Substitutions in a nanobody modelled against a KEOPS Pcc1-like subunit

A lone proline, set in a helix among acidic side chains, marked the site, which continued across neighbouring strands. The target was the KEOPS complex Pcc1-like subunit of Candidatus Bathyarchaeota archaeon, and the binder was a 122-residue nanobody.

Target sequence: MERVDPSGPVYAEITIDLPGDLADVMEGSLAPEVERPTSERSQVEVVAGEGKLVIRIKASDVAALRAAVNSYLRWVGAILDVVGSIE

Starting binder: QVQLQESGGGLVQAGGSLRLSCAASGTTSSISRAGWYRQAPGKEREFVATIRSSGYAKYADSVKGRFTISRDNAKNTVYLQMNSLKPEDTAVYYCAVRDISDSLFEDEFPYWGQGTQVTVSS

Predicted structure:
Amino acid sequence: MERVDPSGPVYAEITIDLPGDLADVMEGSLAPEVERPTSERSQVEVVAGEGKLVIRIKASDVAALRAAVNSYLRWVGAILDVVGSIE
Amino acid sequence: QVQLQESGGGLVQAGGSLRLSCAASGTTSSISRAGWYRQAPGKEREFVATIRSSGYAKYADSVKGRFTISRDNAKNTVYLQMNSLKPEDTAVYYCAVRDISDSLFEDEFPYWGQGTQVTVSS
Repeated sequence: MERVDPSGPVYAEITIDLPGDLADVMEGSLAPEVERPTSERSQVEVVAGEGKLVIRIKASDVAALRAAVNSYLRWVGAILDVVGSIE
Repeated sequence: QVQLQESGGGLVQAGGSLRLSCAASGTTSSISRAGWYRQAPGKEREFVATIRSSGYAKYADSVKGRFTISRDNAKNTVYLQMNSLKPEDTAVYYCAVRDISDSLFEDEFPYWGQGTQVTVSS
């Protein structure tokens, strides 16, 4: 019961190497969601540059962190599927 | 690390236009996000506009439709085109940037310029 004290914020950073301009495309696609508050329990920032997409998450607890990570990775996957289907 | 140089400020009559520039130099991480803020005498610094590397931009309600933020990634330069200027736009305008390595959220910026004065006469 007392092994874990989730009283402070928890953080995650996800870095995805992406070729060419794809990181900027991904950042632009995620920006509207990042700019709209979706939860008071987490804050998310997305940045692109240097061939990387970086997703940073600050959450009030581990459960909120897990939810945000899952949501954003699902969105990244969905966007990559759309980009790949335009062949 | 990052050094910012603003330019383009000055005195202009109401209804006029100015274009501010902010050139970034120093440590070489890519600018991930940039913004413009302003501070009038006796007031708190206030948000004007931000832009992401993708070009996604956000504006304060008071400047929407009149101001346009843009960036030239090749020149590491951020711009603010200010049209239809009003006396209430008079302020010191500050450029702010965040690079890809900064672990910050929302409109937090670690690097700020010295500011450039914009004065709009009635």

All structures were computed, and every binding outcome was a prediction from a modelled interface, not a measurement. Each variant was made from and compared with the baseline, the best design so far. Residues were numbered sequentially along each chain, not by an antibody scheme.

(1) S53->H and K58->N altered CDR2, where the serine had hydrogen-bonded to target D24 and the A48 backbone, and the lysine had salt-bridged target E35. With both in place, the binder was predicted to outperform the starting design and became the baseline. H53 kept the D24 bond and packed against target A48 and G49, while N58 hydrogen-bonded to E35. The added packing may have helped, though neither substitution was tested alone.

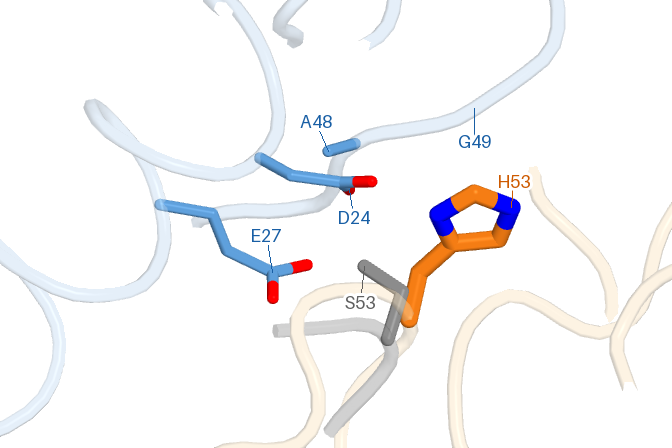
S53->H beside target D24, E27, A48 and G49, with the old side chain gray, the new one orange and target residues blue. The close-ups each come from a single predicted structure, whose polar contacts are dashed; the description keeps to bonds found in a majority of the models.

(2) H53->R, Y56->R and I100->L replaced residues touching, respectively, target D24, A48 and G49; A31, P32 and E35; and the strands around V47. This sequence was predicted to bind far more loosely. It could not be placed reliably on the target, perhaps because flexible arginines were poor replacements for two packed rings.

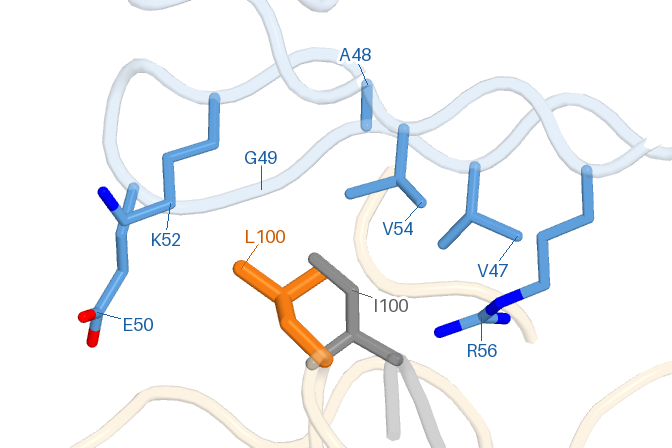
I100->L beside target V47, G49, K52 and V54.

(3) R33->I and S54->F replaced an arginine salt-bridged to target E35 and E45 and a serine nestled against target D24 and E27. Predicted affinity fell steeply. No dependable pose emerged, leaving lost charge pairing and crowding by phenylalanine as possible causes.

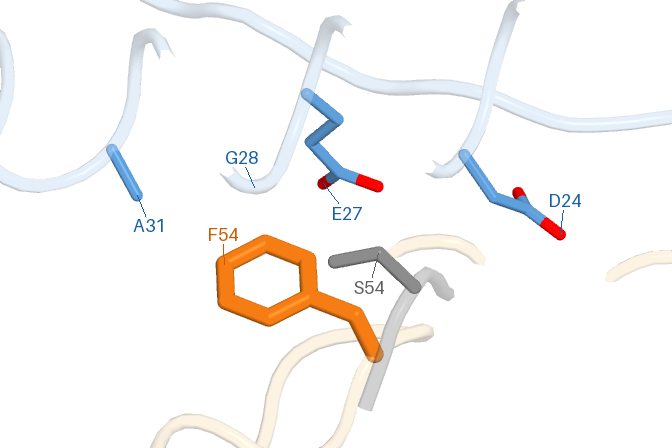
S54->F beside target D24, E27, G28 and A31.

(4) R52->Y came with L104->G and E106->G. The arginine had salt-bridged target E35 and E45, the leucine had grazed E45, and the glutamate had hydrogen-bonded to target Q43. For modelled binding, the combination was beneficial, and it became the baseline. Y52 lay against target E27, A31, E35 and V46 and hydrogen-bonded to E35. The binder's G106 backbone bonded to E45, and its E108 paired with target K58. Aromatic packing, a more pliable CDR3 or both may have contributed.

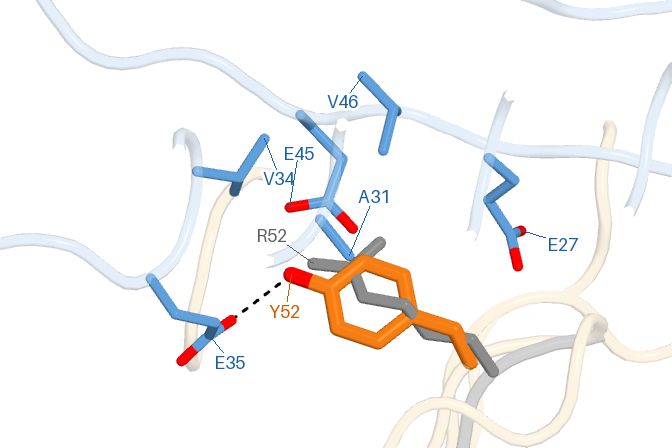
R52->Y beside target E27, A31, E35, E45 and V46.

(5) H53->M and I100->D replaced a histidine hydrogen-bonded to target D24 and an isoleucine resting on target V47, G49, E50 and K52. These substitutions greatly weakened predicted binding. The pose was uncertain, but methionine would probably lose the D24 bond, and aspartate would bring charge to a partly nonpolar patch.

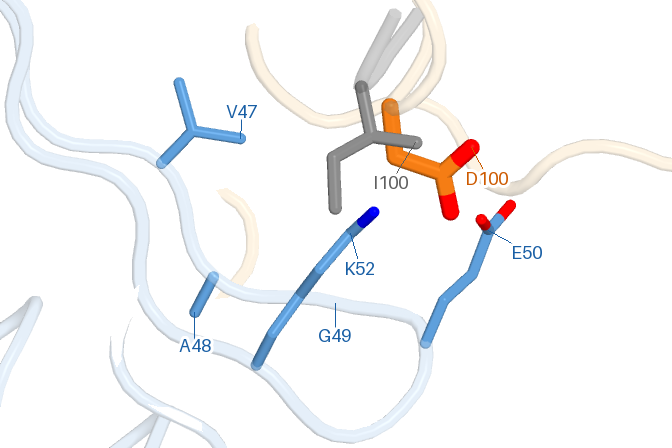
I100->D, laid onto the earlier design's pose, beside target V47, G49, E50 and K52.

(6) S32->A, T50->S and R98->L changed residues that had, respectively, packed against target V47, grazed E35 and salt-bridged E45. This variant's computed binding was on par with that of the baseline, which was kept. Binder A32 still met V47, while L98 made only glancing contact. Extra packing of binder I100 on target A48 and V54 may have offset the lost charge pairing.

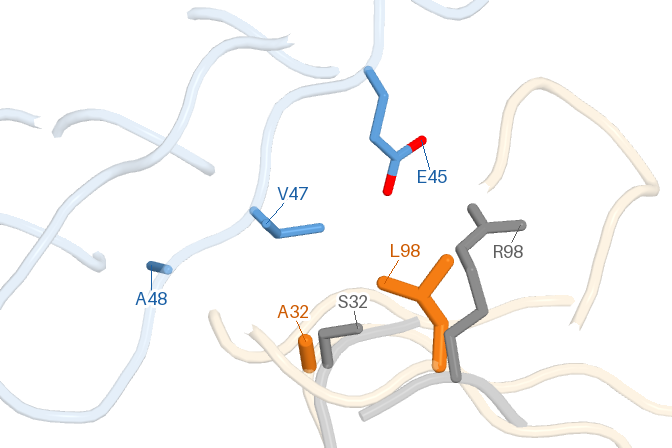
S32->A and R98->L beside target E45, V47 and A48.

(7) R33->Y, S54->D and S101->T replaced the arginine bridging target E35 and E45, the serine hydrogen-bonded to target E27, and a serine skimming target R56. With these in place, the binder was predicted to underperform the baseline by a wide margin. Y33 made little contact, and D54 sat close to the negative E27. Repulsion, the missing salt bridges or both could have been responsible.

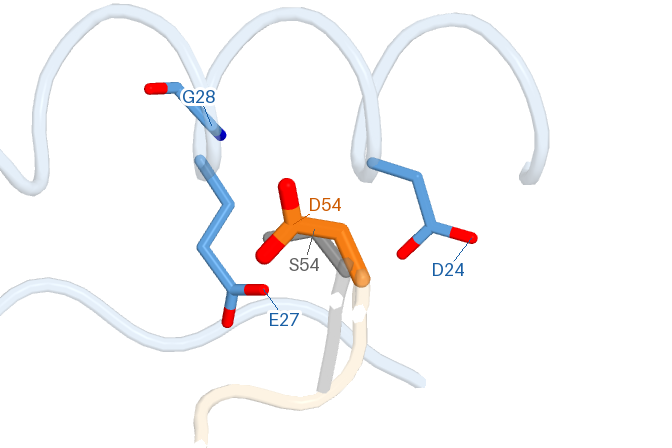
S54->D beside target D24, E27 and G28.

(8) R33->Y was combined with N58->K and I100->L. The arginine had bridged target E35 and E45, the asparagine had bonded to E35, and the isoleucine had covered the patch around target V47. The sequence bound about as tightly in the model, and the baseline stayed. Binder K58 salt-bridged E35, L100 kept similar packing, and Y33 hardly engaged. This pointed to D54 as the likelier problem in variant 7, although the lysine may have compensated here.

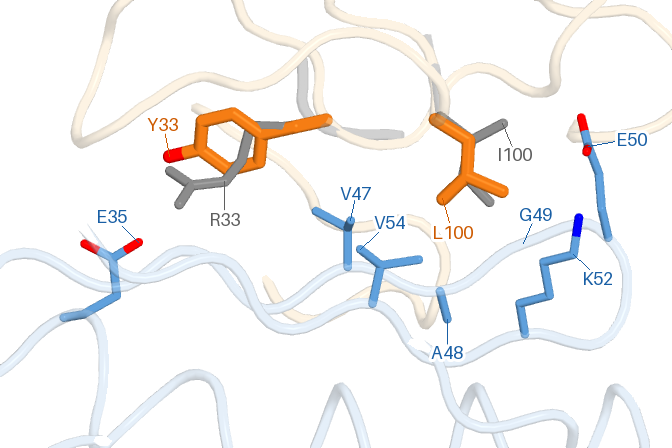
I100->L and R33->Y beside target E35, V47, G49 and V54.

(9) S101->Q and F105->Q replaced a serine at the edge of target R56 and a phenylalanine seated among target Y11, Q43, V44, E45, R56, I57 and K58. Expected affinity dropped sharply. No reliable pose was found, and loss of the extensively packed ring seemed the likelier cause.

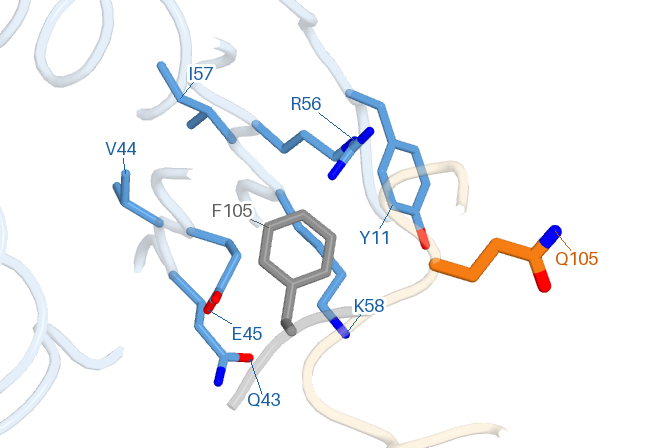
F105->Q, laid onto the earlier design's pose, beside target Y11, Q43, E45, R56 and K58.

(10) S30->Q and S103->R replaced one serine that bonded through its backbone to target E50 and another that brushed target R56. For predicted binding, the pair was essentially inconsequential and was not retained. Q30 bonded to the E50 backbone. R103 salt-bridged target E13 but also approached the positive R56, so attraction and repulsion may have cancelled.

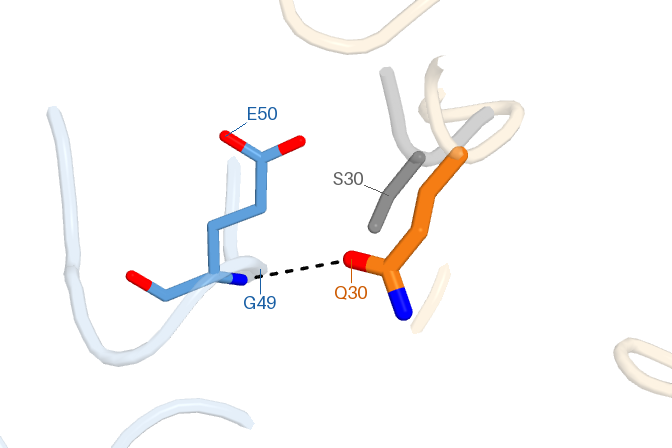
S30->Q beside target G49 and E50.

(11) R33->K, S54->D and F105->M altered the partner of target E35 and E45, the serine against target D24 and E27, and the ring spanning the target's strands. Together they severely weakened modelled binding. Contacts could not be assigned, but an acid beside E27 and the loss of aromatic packing were both plausible causes.

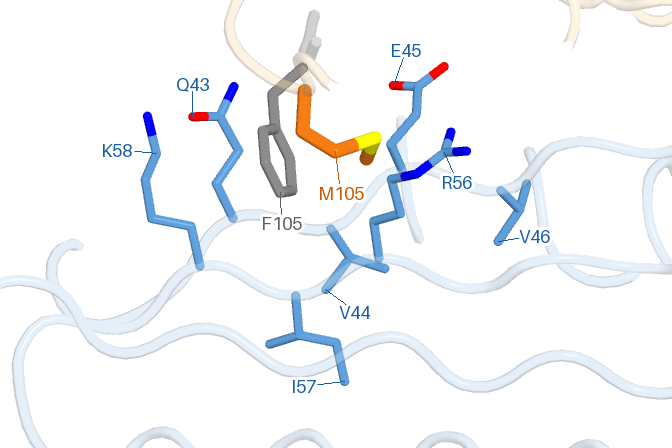
F105->M, laid onto the earlier design's pose, beside target Q43, E45, R56 and K58.

(12) N58->D and I100->V changed the asparagine bonded to target E35 and the isoleucine on target V47, G49, E50 and K52. This variant's predicted binding was level with that of the baseline, which stood. D58 lay near the like-charged E35 but gained a possibly offsetting salt bridge to target R36. The smaller V100 still reached V47 and E50.

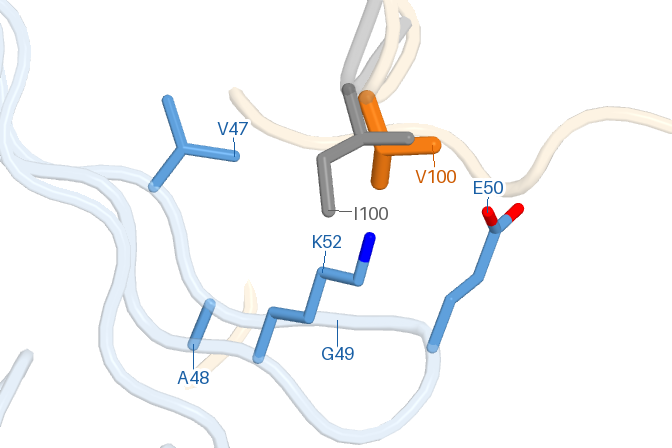
I100->V beside target V47, G49, E50 and K52.

(13) S29->G and S101->E replaced serines in marginal contact with target E50 and R56, respectively. With both in place, the binder roughly matched the baseline in the prediction and was set aside. G29 remained marginal, and E101 came near the negative E50, suggesting that these peripheral positions mattered little.

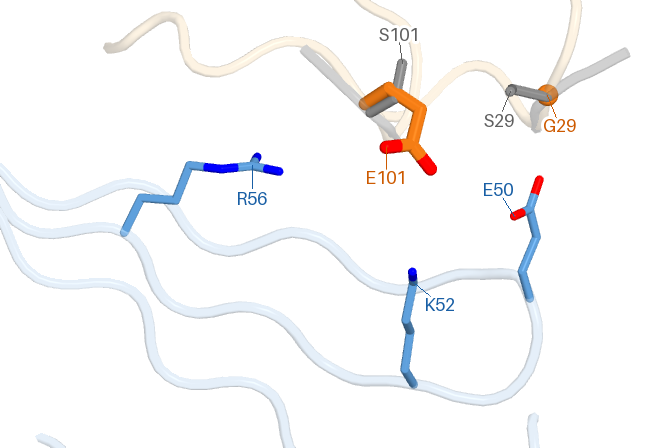
S101->E and S29->G beside target E50, K52 and R56.

(14) R33->L, D102->Y and G106->L replaced the arginine paired with target E35 and E45 and two residues whose backbones bonded to target R56 and E45, respectively. The sequence was predicted to bind about as tightly and was not adopted. Y102 preserved its backbone bond, while neither leucine held a lasting contact. The arginine's salt bridges thus appeared dispensable.

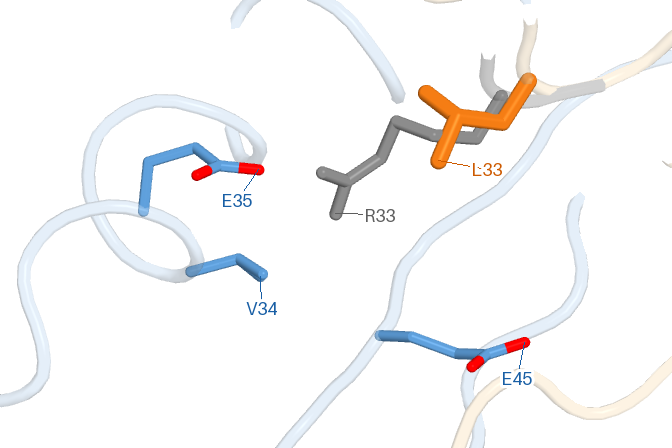
R33->L beside target V34, E35 and E45.

(15) S29->T and Y56->F changed a serine grazing target E50 and a tyrosine lying on target A31 and P32. Computed affinity held steady, and the baseline remained. T29 packed against E50, and F56 kept both helix contacts, implying that the tyrosine hydroxyl was unnecessary.

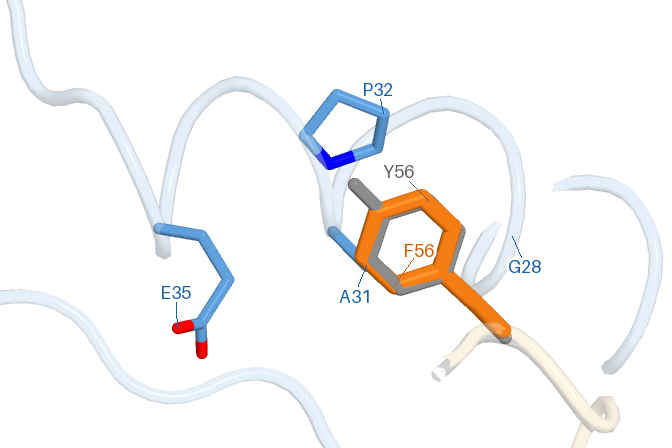
Y56->F beside target G28, A31, P32 and E35.

(16) H53->I and F105->A removed the histidine contacting target D24, E27 and A48 and the phenylalanine lodged around target Q43 and R56. For predicted binding, the pair was very harmful. The pose was unresolved, but isoleucine offered no side-chain hydrogen bond, and alanine was probably too small to fill the ring's space.

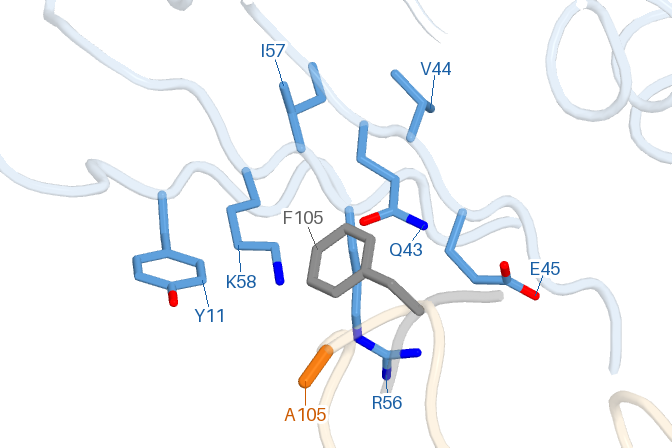
F105->A, laid onto the earlier design's pose, beside target Y11, Q43, E45, R56 and K58.

(17) T28->S and R98->K replaced a threonine skirting target E50 and an arginine salt-bridged to target E45. These substitutions strengthened predicted binding and were kept. K98 maintained the bridge, S28 had no stable contact, and binder I100 gained packing on target A48 and V54. Binder S30, R33 and Y52 lost interactions with target E50, E35 and V46, respectively. Similar shifts had accompanied variant 6, so the contacts did not explain the gain.

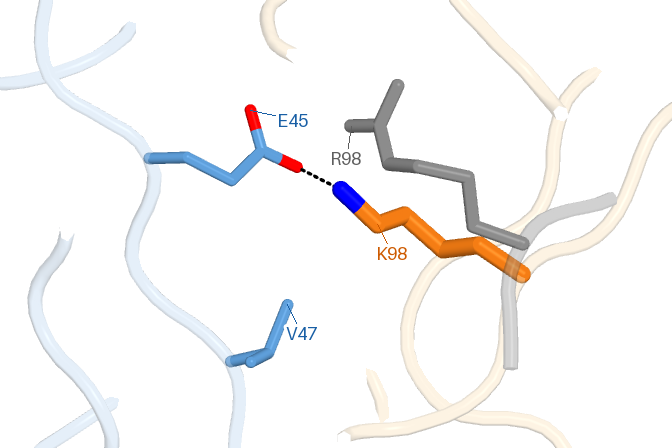
R98->K beside target E45 and V47.

Variant 17 was the best design overall, with a confidently modelled interface and far better predicted binding than the start. It carried T28->S, R52->Y, S53->H, K58->N, R98->K, L104->G and E106->G.

Final binder: QVQLQESGGGLVQAGGSLRLSCAASGTSSSISRAGWYRQAPGKEREFVATIYHSGYANYADSVKGRFTISRDNAKNTVYLQMNSLKPEDTAVYYCAVKDISDSGFGDEFPYWGQGTQVTVSS

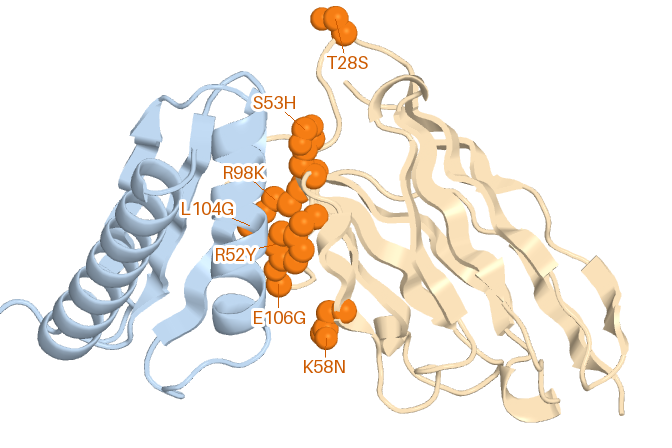
The whole final complex, with the target pale blue, the binder pale orange and side chains that differ from the start as orange spheres.

Along the target's helix, the predictions favored a CDR2 with aromatic rings at 52 and 56, a histidine at 53 reaching target D24, and a small, neutral serine at 54 against target E27. On the strands, they favored a CDR3 with phenylalanine at 105 and an aliphatic residue at 100, whether isoleucine, leucine or valine. Lysine at 98 and glycines at 104 and 106 belonged to favorable combinations but were never isolated. Binder positions 29, 30, 33, 58 and 101 to 103 tolerated change. The predictions argued against bulk or negative charge at 54, aspartate at 100, arginine at 56, arginine or aliphatic residues at 53, and loss of the ring at 105, although each was tested only alongside other substitutions.